Reshaping a nanobody against an NTF2 fold immunity protein

The nanobody covered a patch of helix, neighbouring strands and loops on the NTF2 fold immunity protein domain-containing protein from Spartinivicinus. Every structure and outcome here came from computation, with nothing measured at the bench.

Target sequence: MLQLGPNLIQFQAAKELSEHCPAAKEIQQELVNINQQTGIKWVFANGFWDQTKNKCSVIYHHSSEPVNEEYQLTVFAKQTENGWQVSHQLKQPN

Starting nanobody: EVQLVESGGGVVQPGGSLRLSCVASRITFSKNIIAWYRQTPGNQRDWLATILSKASTNYADSVKGRFTVSRDNAKNTVYLQMNSLRPEDTALYYCRDFNTQYWGQGTLVTVSS

Backbone model:
């Protein structure tokens, strides 16, 4: 885990997700849903906890054959009055 | 947001073949990840196949070896080639862009004698 500022932490191991992200279960469930709906097994790369925004951001990669294609999936969880709002964003290769 | 339209469904006998099409109606989607699903009454949509922007593919075990997904980016079209069809392949078939929650009307495939 790396402290990037007074309210921002980066973590680089999947096991650290539940230690630093209060919405770890929500993030993990969204990833399970995405994997099931696409058949892609997204692999943890790193994550962020932003205490000012009460937001987790977790970055996953997909390494598919043939090589040279790196897809990034970011899963977000942001606290709202109604609980954790979960969303995702895919960054496609150039 | 991309809108996709499925077509090519019909009635075939067991062992037959069909090719489904998934066409973007409004914009070029050559870099999009597209997946195929099917649904029978009373059940959730089942994932079948995914094609990535550079044509890498993934398949559900139930269709691997029988179904092939491909793309023709010049035509904004993704295809699902279905061979060796079985009665249990009877379903409403959908395609979807990975980044949207849009579901089209689907295209019906019926496999029966």
């Amino acid at each position: 885990m790396l402290q990037l500022g007074p309210n921002l932490i980066q973590f680089q191991a999947a096991k650290e997700l539940s230690e630093h992200c209060p919405a770890a279960k929500e993030i993990q469930q969204e990833l399970v849903n995405i994997n099931q709906q696409t058949g892609i097994k997204w692999v943890f790369a790193n994550g962020f906890w932003d205490q000012t925004k009460n937001k987790c951001s977790v970055i996953y990669h997909h390494s598919s054959e043939p090589v040279n294609e790196e897809y990034q999936l970011t899963v977000f969880a942001k606290q709202t009055e109604n609980g954790w709002q979960v969303s995702h964003q895919l960054k496609q290769p150039n | 947001e991309v809108q996709l339209v499925e077509s090519g469904g019909g009635v075939v006998q067991p062992g037959g073949s069909l090719r489904l099409s998934c066409v973007a109606s409004r914009i070029t989607f050559s870099k999009n990840i597209i997946a195929w699903y099917r649904q029978t009454p009373g059940n959730q949509r089942d994932w079948l196949a995914t094609i990535l922007s550079k044509a890498s593919t993934n398949y559900a075990d139930s269709v691997k070896g029988r179904f092939t997904v491909s793309r023709d980016n010049a035509k904004n079209t993704v295809y699902l080639q279905m061979n060796s069809l079985r009665p249990e392949d009877t379903a409403l078939y959908y395609c979807r862009d990975f980044n949207t929650q849009y579901w089209g009307q689907g295209t019906l495939v019926t496999v029966s004698s």

Numbering ran sequentially along each chain, without an antibody scheme. Each step changed the binder and compared it with the baseline, the best design so far.

Step 1 combined N32H in CDR1 with T50Q in CDR2, and predicted affinity fell sharply. Binder Asn32 had only brushed target Gln92, while Thr50 had hydrogen-bonded to the backbone of target Thr38. A longer glutamine may have overshot that bond, but the variant could not be placed reliably.

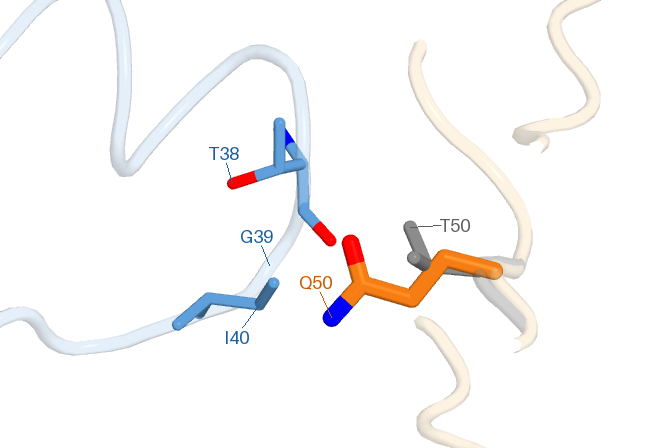
T50Q overlaid on the earlier pose near target Thr38, Gly39 and Ile40, with the old side chain gray, the new orange and the target blue. Each close-up shows one of several predicted models, with close polar atoms joined by dashes; the discussion ignores those that don't recur across predictions.

In step 2, F98K and N99F in CDR3 were predicted to make a much poorer binder, with no dependable pose. Binder Phe98 had packed against target Ile34, Thr38, Leu73 and Leu90, and Asn99 against Leu90. Burying a charged lysine in that largely oily patch was one plausible cost.

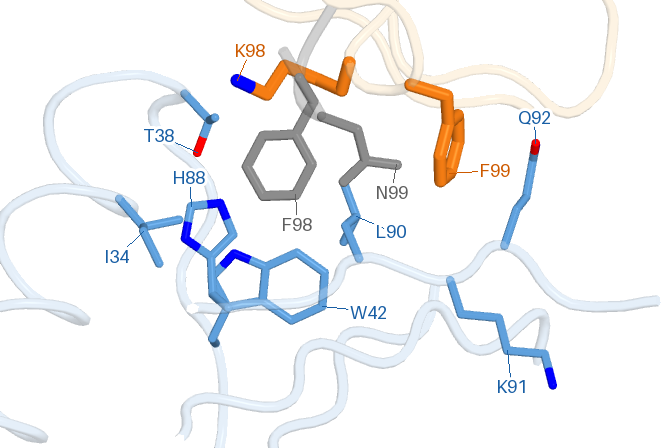
F98K and N99F near target Ile34, Thr38 and Leu90.

Step 3 tried T50M with F98M, and modelled binding trailed the baseline badly. Methionine offered neither Thr50's hydroxyl beside target Thr38 nor Phe98's flat ring against target Ile34 and Leu90. Either loss could have mattered, since no clear pose emerged.

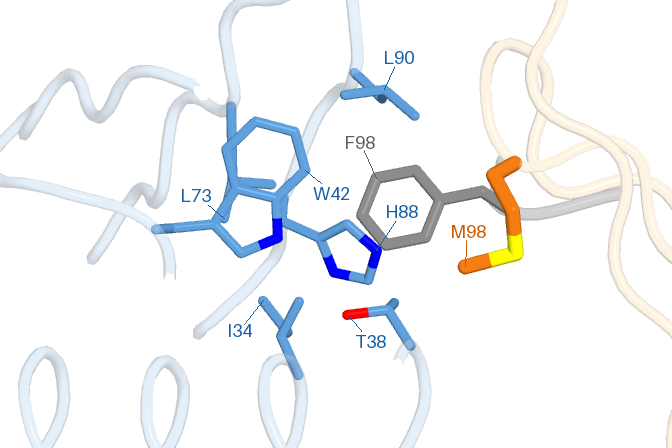
F98M near target Ile34, Leu73 and Leu90.

With K31L, I33H and N99M, step 4 showed a large loss of predicted affinity and an uncertain placement. In CDR1, Lys31's backbone had bonded to target Gln92, and Ile33 had rested on target Tyr71 and Leu90, beside binder Asn99. Polar histidine perhaps suited that hydrophobic surface poorly.

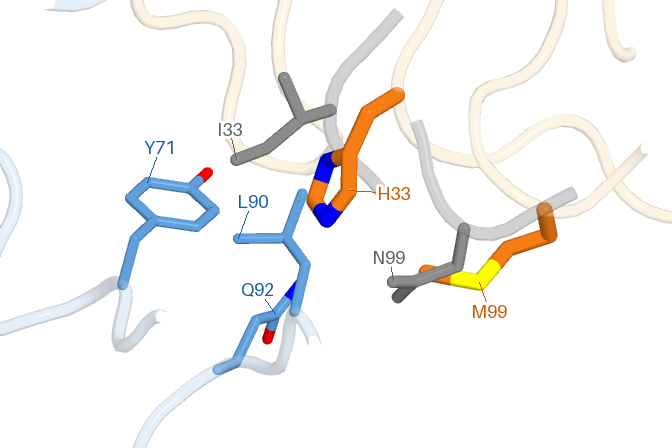
I33H and N99M near target Tyr71, Leu90 and Gln92.

Step 5 introduced T50V, L52R and R96Q, which were predicted to weaken the binder. Valine kept Thr50's shape without its hydroxyl, arginine put charge where Leu52 had touched target Tyr71, and glutamine shortened Arg96, which had bonded to target Gln37. No firm pose showed which mattered.

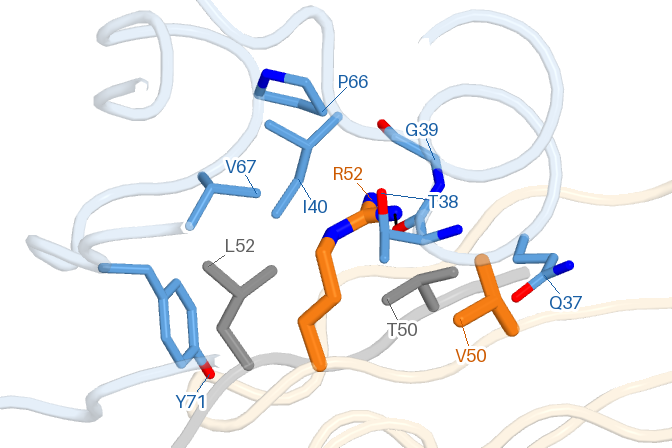
L52R and T50V near target Thr38, Ile40 and Tyr71.

In step 6, computed binding with K31R, T50Q and K54Q fell far behind the baseline, and the pose was unresolved. Arginine could in principle keep Lys31's backbone bond, but glutamine removed the charge behind Lys54's salt bridge to target Glu69. Binder Thr50 was also replaced again, confounding the comparison.

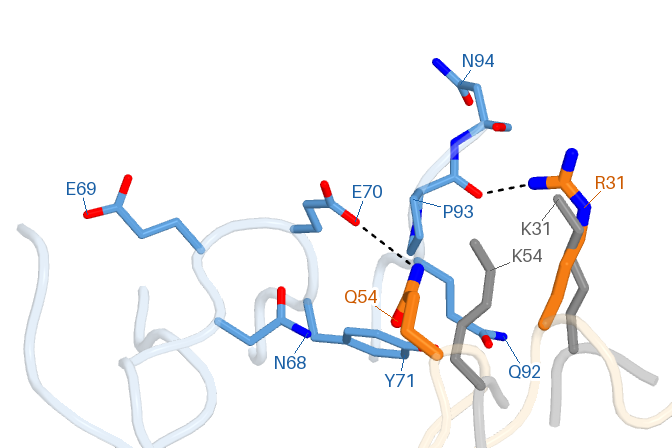
K31R and K54Q near target Glu69, Tyr71 and Gln92.

Step 7 made N99T alone, which raised predicted affinity and became the baseline. Threonine lay against target Leu90 as asparagine had, its methyl group perhaps suiting leucine better. Binder Gln101 gained a hydrogen bond to target His88, but framework Trp47 lost its bond to target Thr38, and Phe98 lost touch with target Leu73 and Leu90. These mixed shifts did not fully explain the gain.

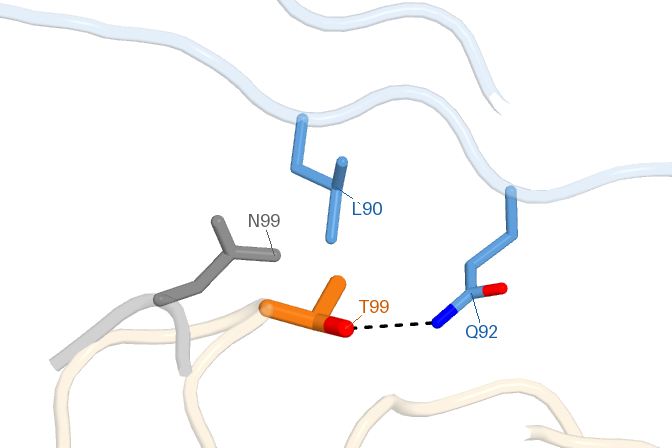
N99T beside target Leu90 and Gln92.

In step 8, L52F, S53Y and R96T were predicted to leave a far weaker binder, without a credible pose. Binder Leu52 had packed on target Tyr71, and Ser53 had hydrogen-bonded to target Glu69 and Tyr71. Two rings may have fitted awkwardly there, while threonine probably lacked Arg96's reach to target Gln37.

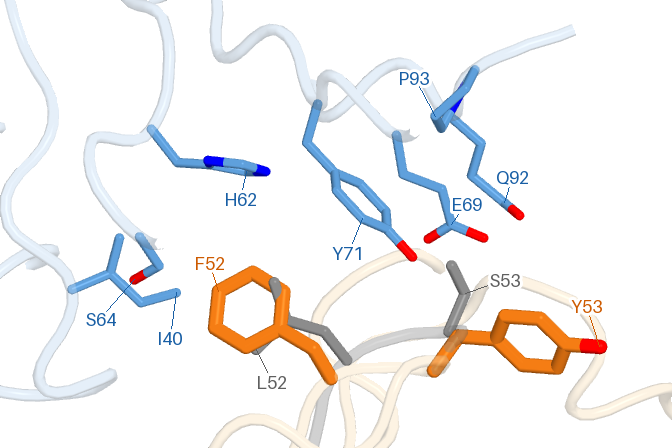
L52F and S53Y near target Glu69 and Tyr71.

Step 9 paired I33G with T99V, and modelled binding lagged far behind. Glycine removed the side chain that had covered target Ile40, Tyr71 and Leu90, possibly leaving a hollow. Valine dropped Thr99's hydroxyl beside target Leu90. The binder's position became uncertain.

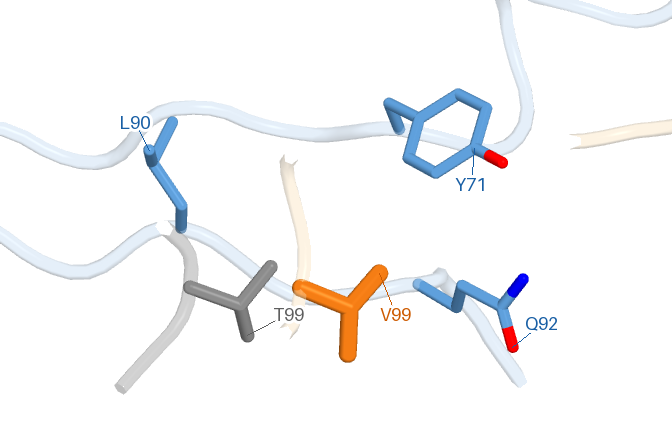
T99V near target Tyr71, Leu90 and Gln92.

K54R, R96N and F98P, in step 10, brought a steep drop in predicted affinity and no trustworthy pose. Arginine preserved Lys54's charge near target Val67 and Glu69, but asparagine shortened the reach toward target Gln37. Proline removed the ring contacting target Ile34, Thr38 and His88, and may also have bent CDR3.

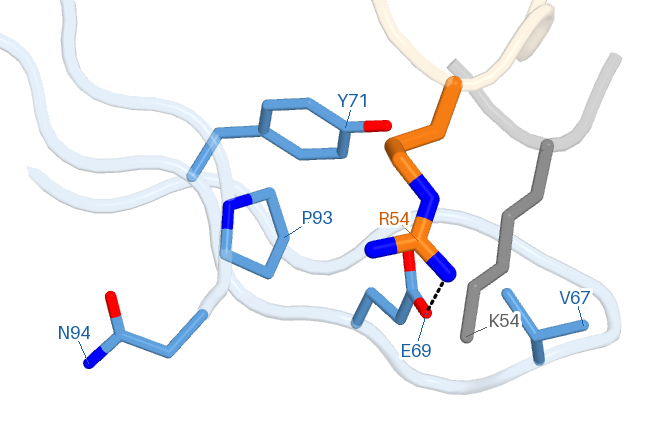
K54R near target Val67 and Glu69.

Step 11 tested N32Q with I33A, giving a much poorer binder in the prediction, with its placement unsettled. Glutamine lengthened a residue that had scarcely met target Gln92. Alanine, like glycine earlier, was probably too small to cover target Ile40, Tyr71 and Leu90, although neither was tested alone.

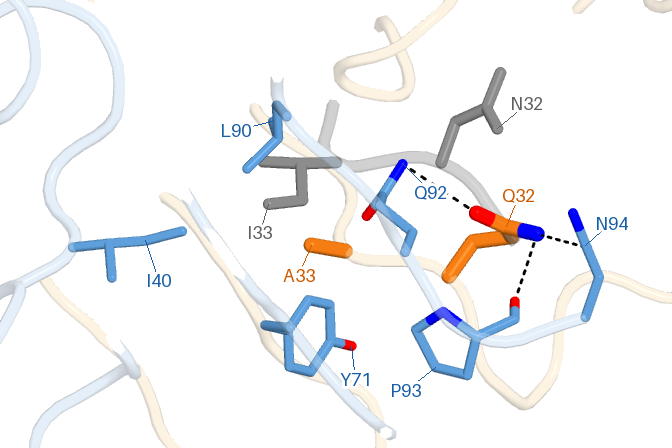
I33A and N32Q near target Ile40, Tyr71, Leu90 and Gln92.

In step 12, predicted binding with L52P, S53A and N58R fell well short of the baseline. Proline replaced Leu52 against target Tyr71, alanine removed Ser53's hydrogen-bonding hydroxyl, and arginine added bulk where Asn58 had grazed target Thr38, Gly39 and Ile40. CDR2 may have been distorted, but no reliable pose confirmed it.

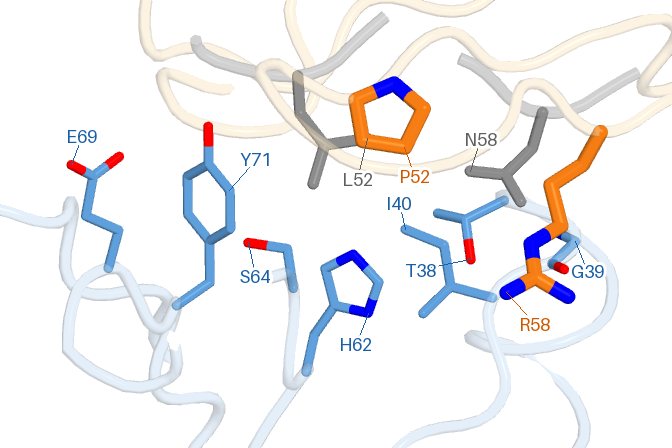
L52P and N58R near target Gly39, Ile40 and Tyr71.

Step 13 carried L52V, S56L and T99V, and lost much of its predicted affinity, along with a definite pose. Valine at 52 may have been too short to reach target Tyr71. Leucine enlarged Ser56 at the edge of target Ser64 and Glu65, and Thr99 again lost its hydroxyl.

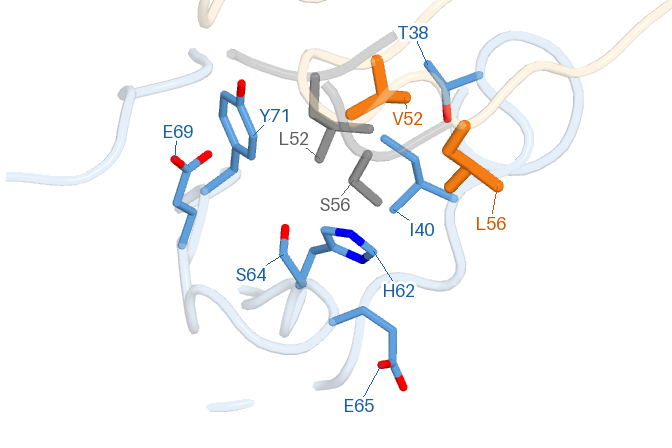
L52V and S56L near target Ser64, Glu65 and Tyr71.

In step 14, N32I by itself was predicted to make the binder far worse, with no convincing pose. Binder Asn32 had made only glancing contact with target Gln92, so contacts did not explain this. Asparagine perhaps supported the shape of CDR1, which would also fit the histidine and glutamine results.

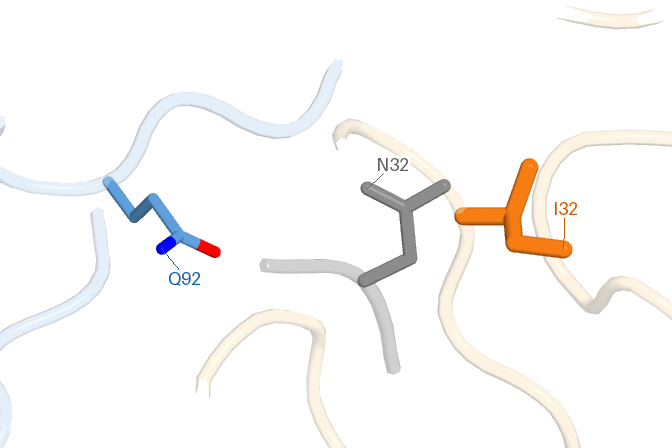
N32I beside target Gln92.

Step 15 joined S53R and F98W, and modelled binding far surpassed the baseline, so both were carried forward. Where Ser53 had hydrogen-bonded, Arg53 also lay along target Glu69, Tyr71 and Pro93 and formed a salt bridge with target Glu70. Trp98 kept phenylalanine's contacts, regained target Leu90 and bonded to target Gln37, as suits a broader ring bearing an NH group. Binder Lys31 gained a backbone bond to target Tyr71, and Thr50 packed on target Thr38 and Ile40. Neither change could take sole credit.

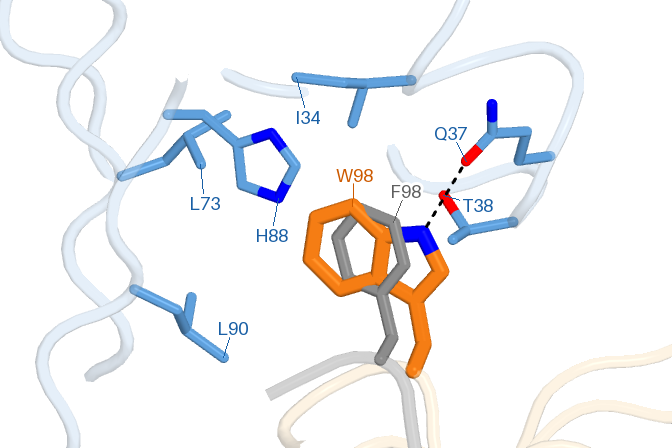
F98W near target Ile34, Gln37, His88 and Leu90.

With K54P, S56I and Q101N, step 16 showed essentially unchanged predicted affinity, and the baseline stayed. Proline gave up Lys54's contacts with target Val67 through Glu70. Ile56 traded serine's bonds to target Glu69 for packing on target Glu65, and position 101 still only skimmed target His88. New bonds from binder Leu52's backbone to target Tyr71 and from Arg53 to target Glu69 may have compensated.

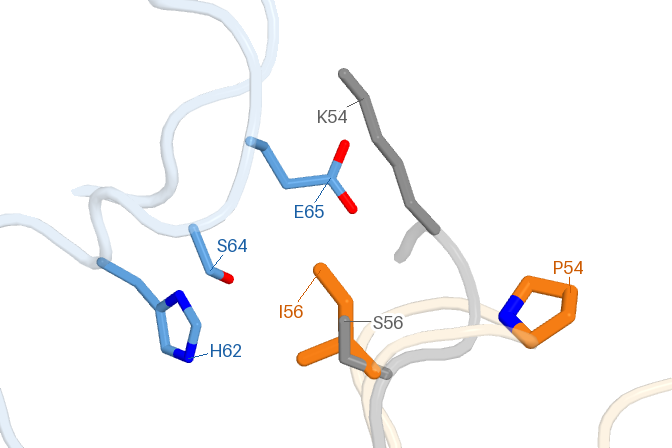
K54P and S56I near target His62, Ser64 and Glu65, with the old binder overlaid on the new pose.

In step 17, K54N alone was predicted to give a poorer binder. Asparagine contacted target Glu65 in place of lysine's network, including the salt bridge to target Glu70, and binder Thr50 and Leu52 lost some packing. Since the proline variant had shed that network without penalty, its loss probably mattered only when nothing compensated.

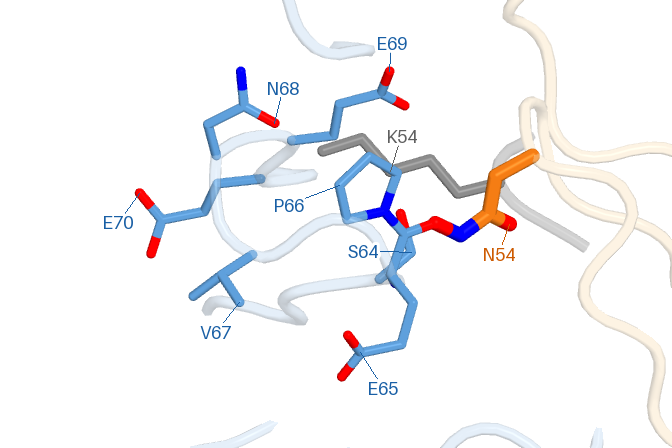
K54N near target Glu65, Val67, Glu69 and Glu70.

Step 18 combined L52I, R53S and N58I, and predicted binding exceeded the baseline, which this variant replaced. Ile52 kept leucine's packing on target Ile40, His62 and Tyr71, lost Glu69 and added a backbone bond to Tyr71. Ile58 extended asparagine's contact with target Gly39 onto hydrophobic Ile40. Ser53 surrendered nearly all of arginine's contacts, but binder Lys31 gained a salt bridge to target Glu69, packing on Gln92 and a bond to Asn94's backbone. Arg53 was thus dispensable in this combination.

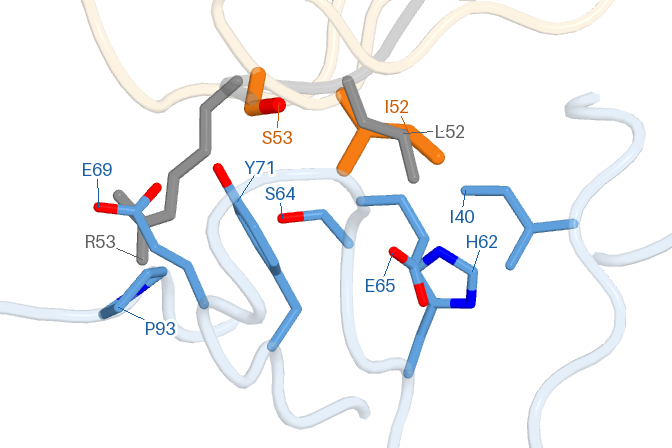
L52I and R53S near target Ile40, His62, Glu69 and Tyr71.

That design was the best overall, with a confidently modelled interface and far stronger predicted binding than the start. It retained L52I, N58I, F98W and N99T.

Final nanobody: EVQLVESGGGVVQPGGSLRLSCVASRITFSKNIIAWYRQTPGNQRDWLATIISKASTIYADSVKGRFTVSRDNAKNTVYLQMNSLRPEDTALYYCRDWTTQYWGQGTLVTVSS

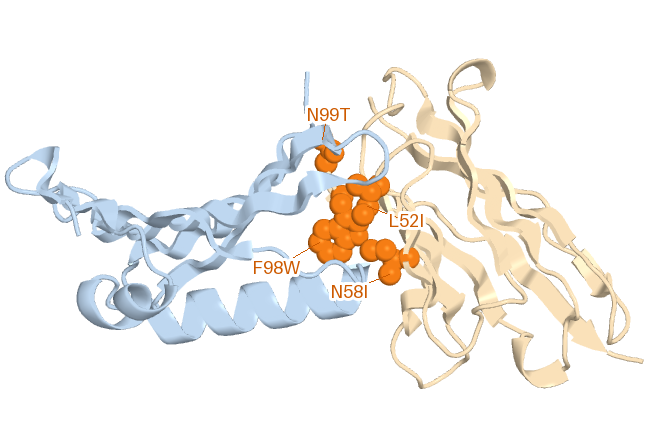
The final complex, with the target pale blue, the binder pale orange and side chains differing from the start as orange spheres.

The predictions favored hydrophobic cover for target Ile40, Tyr71 and Leu90, shared among isoleucines at binder positions 33, 52 and 58, and a large aromatic at 98 against target Ile34, Gln37, Thr38 and His88. Framework Tyr37 and Trp47 rested on the target's helix end. Around this core they favored Thr50 bonding to target Thr38's backbone, Lys31 pairing with target Glu69, Asn32 beside target Gln92, Gln101 against target His88, and threonine at 99.

They disfavored isoleucine at binder position 32 and asparagine at 54, each tested alone. Replacing Thr50 or Arg96, shrinking Ile33, and putting a nonaromatic residue at 98 also looked best avoided, though that evidence came only from combined changes.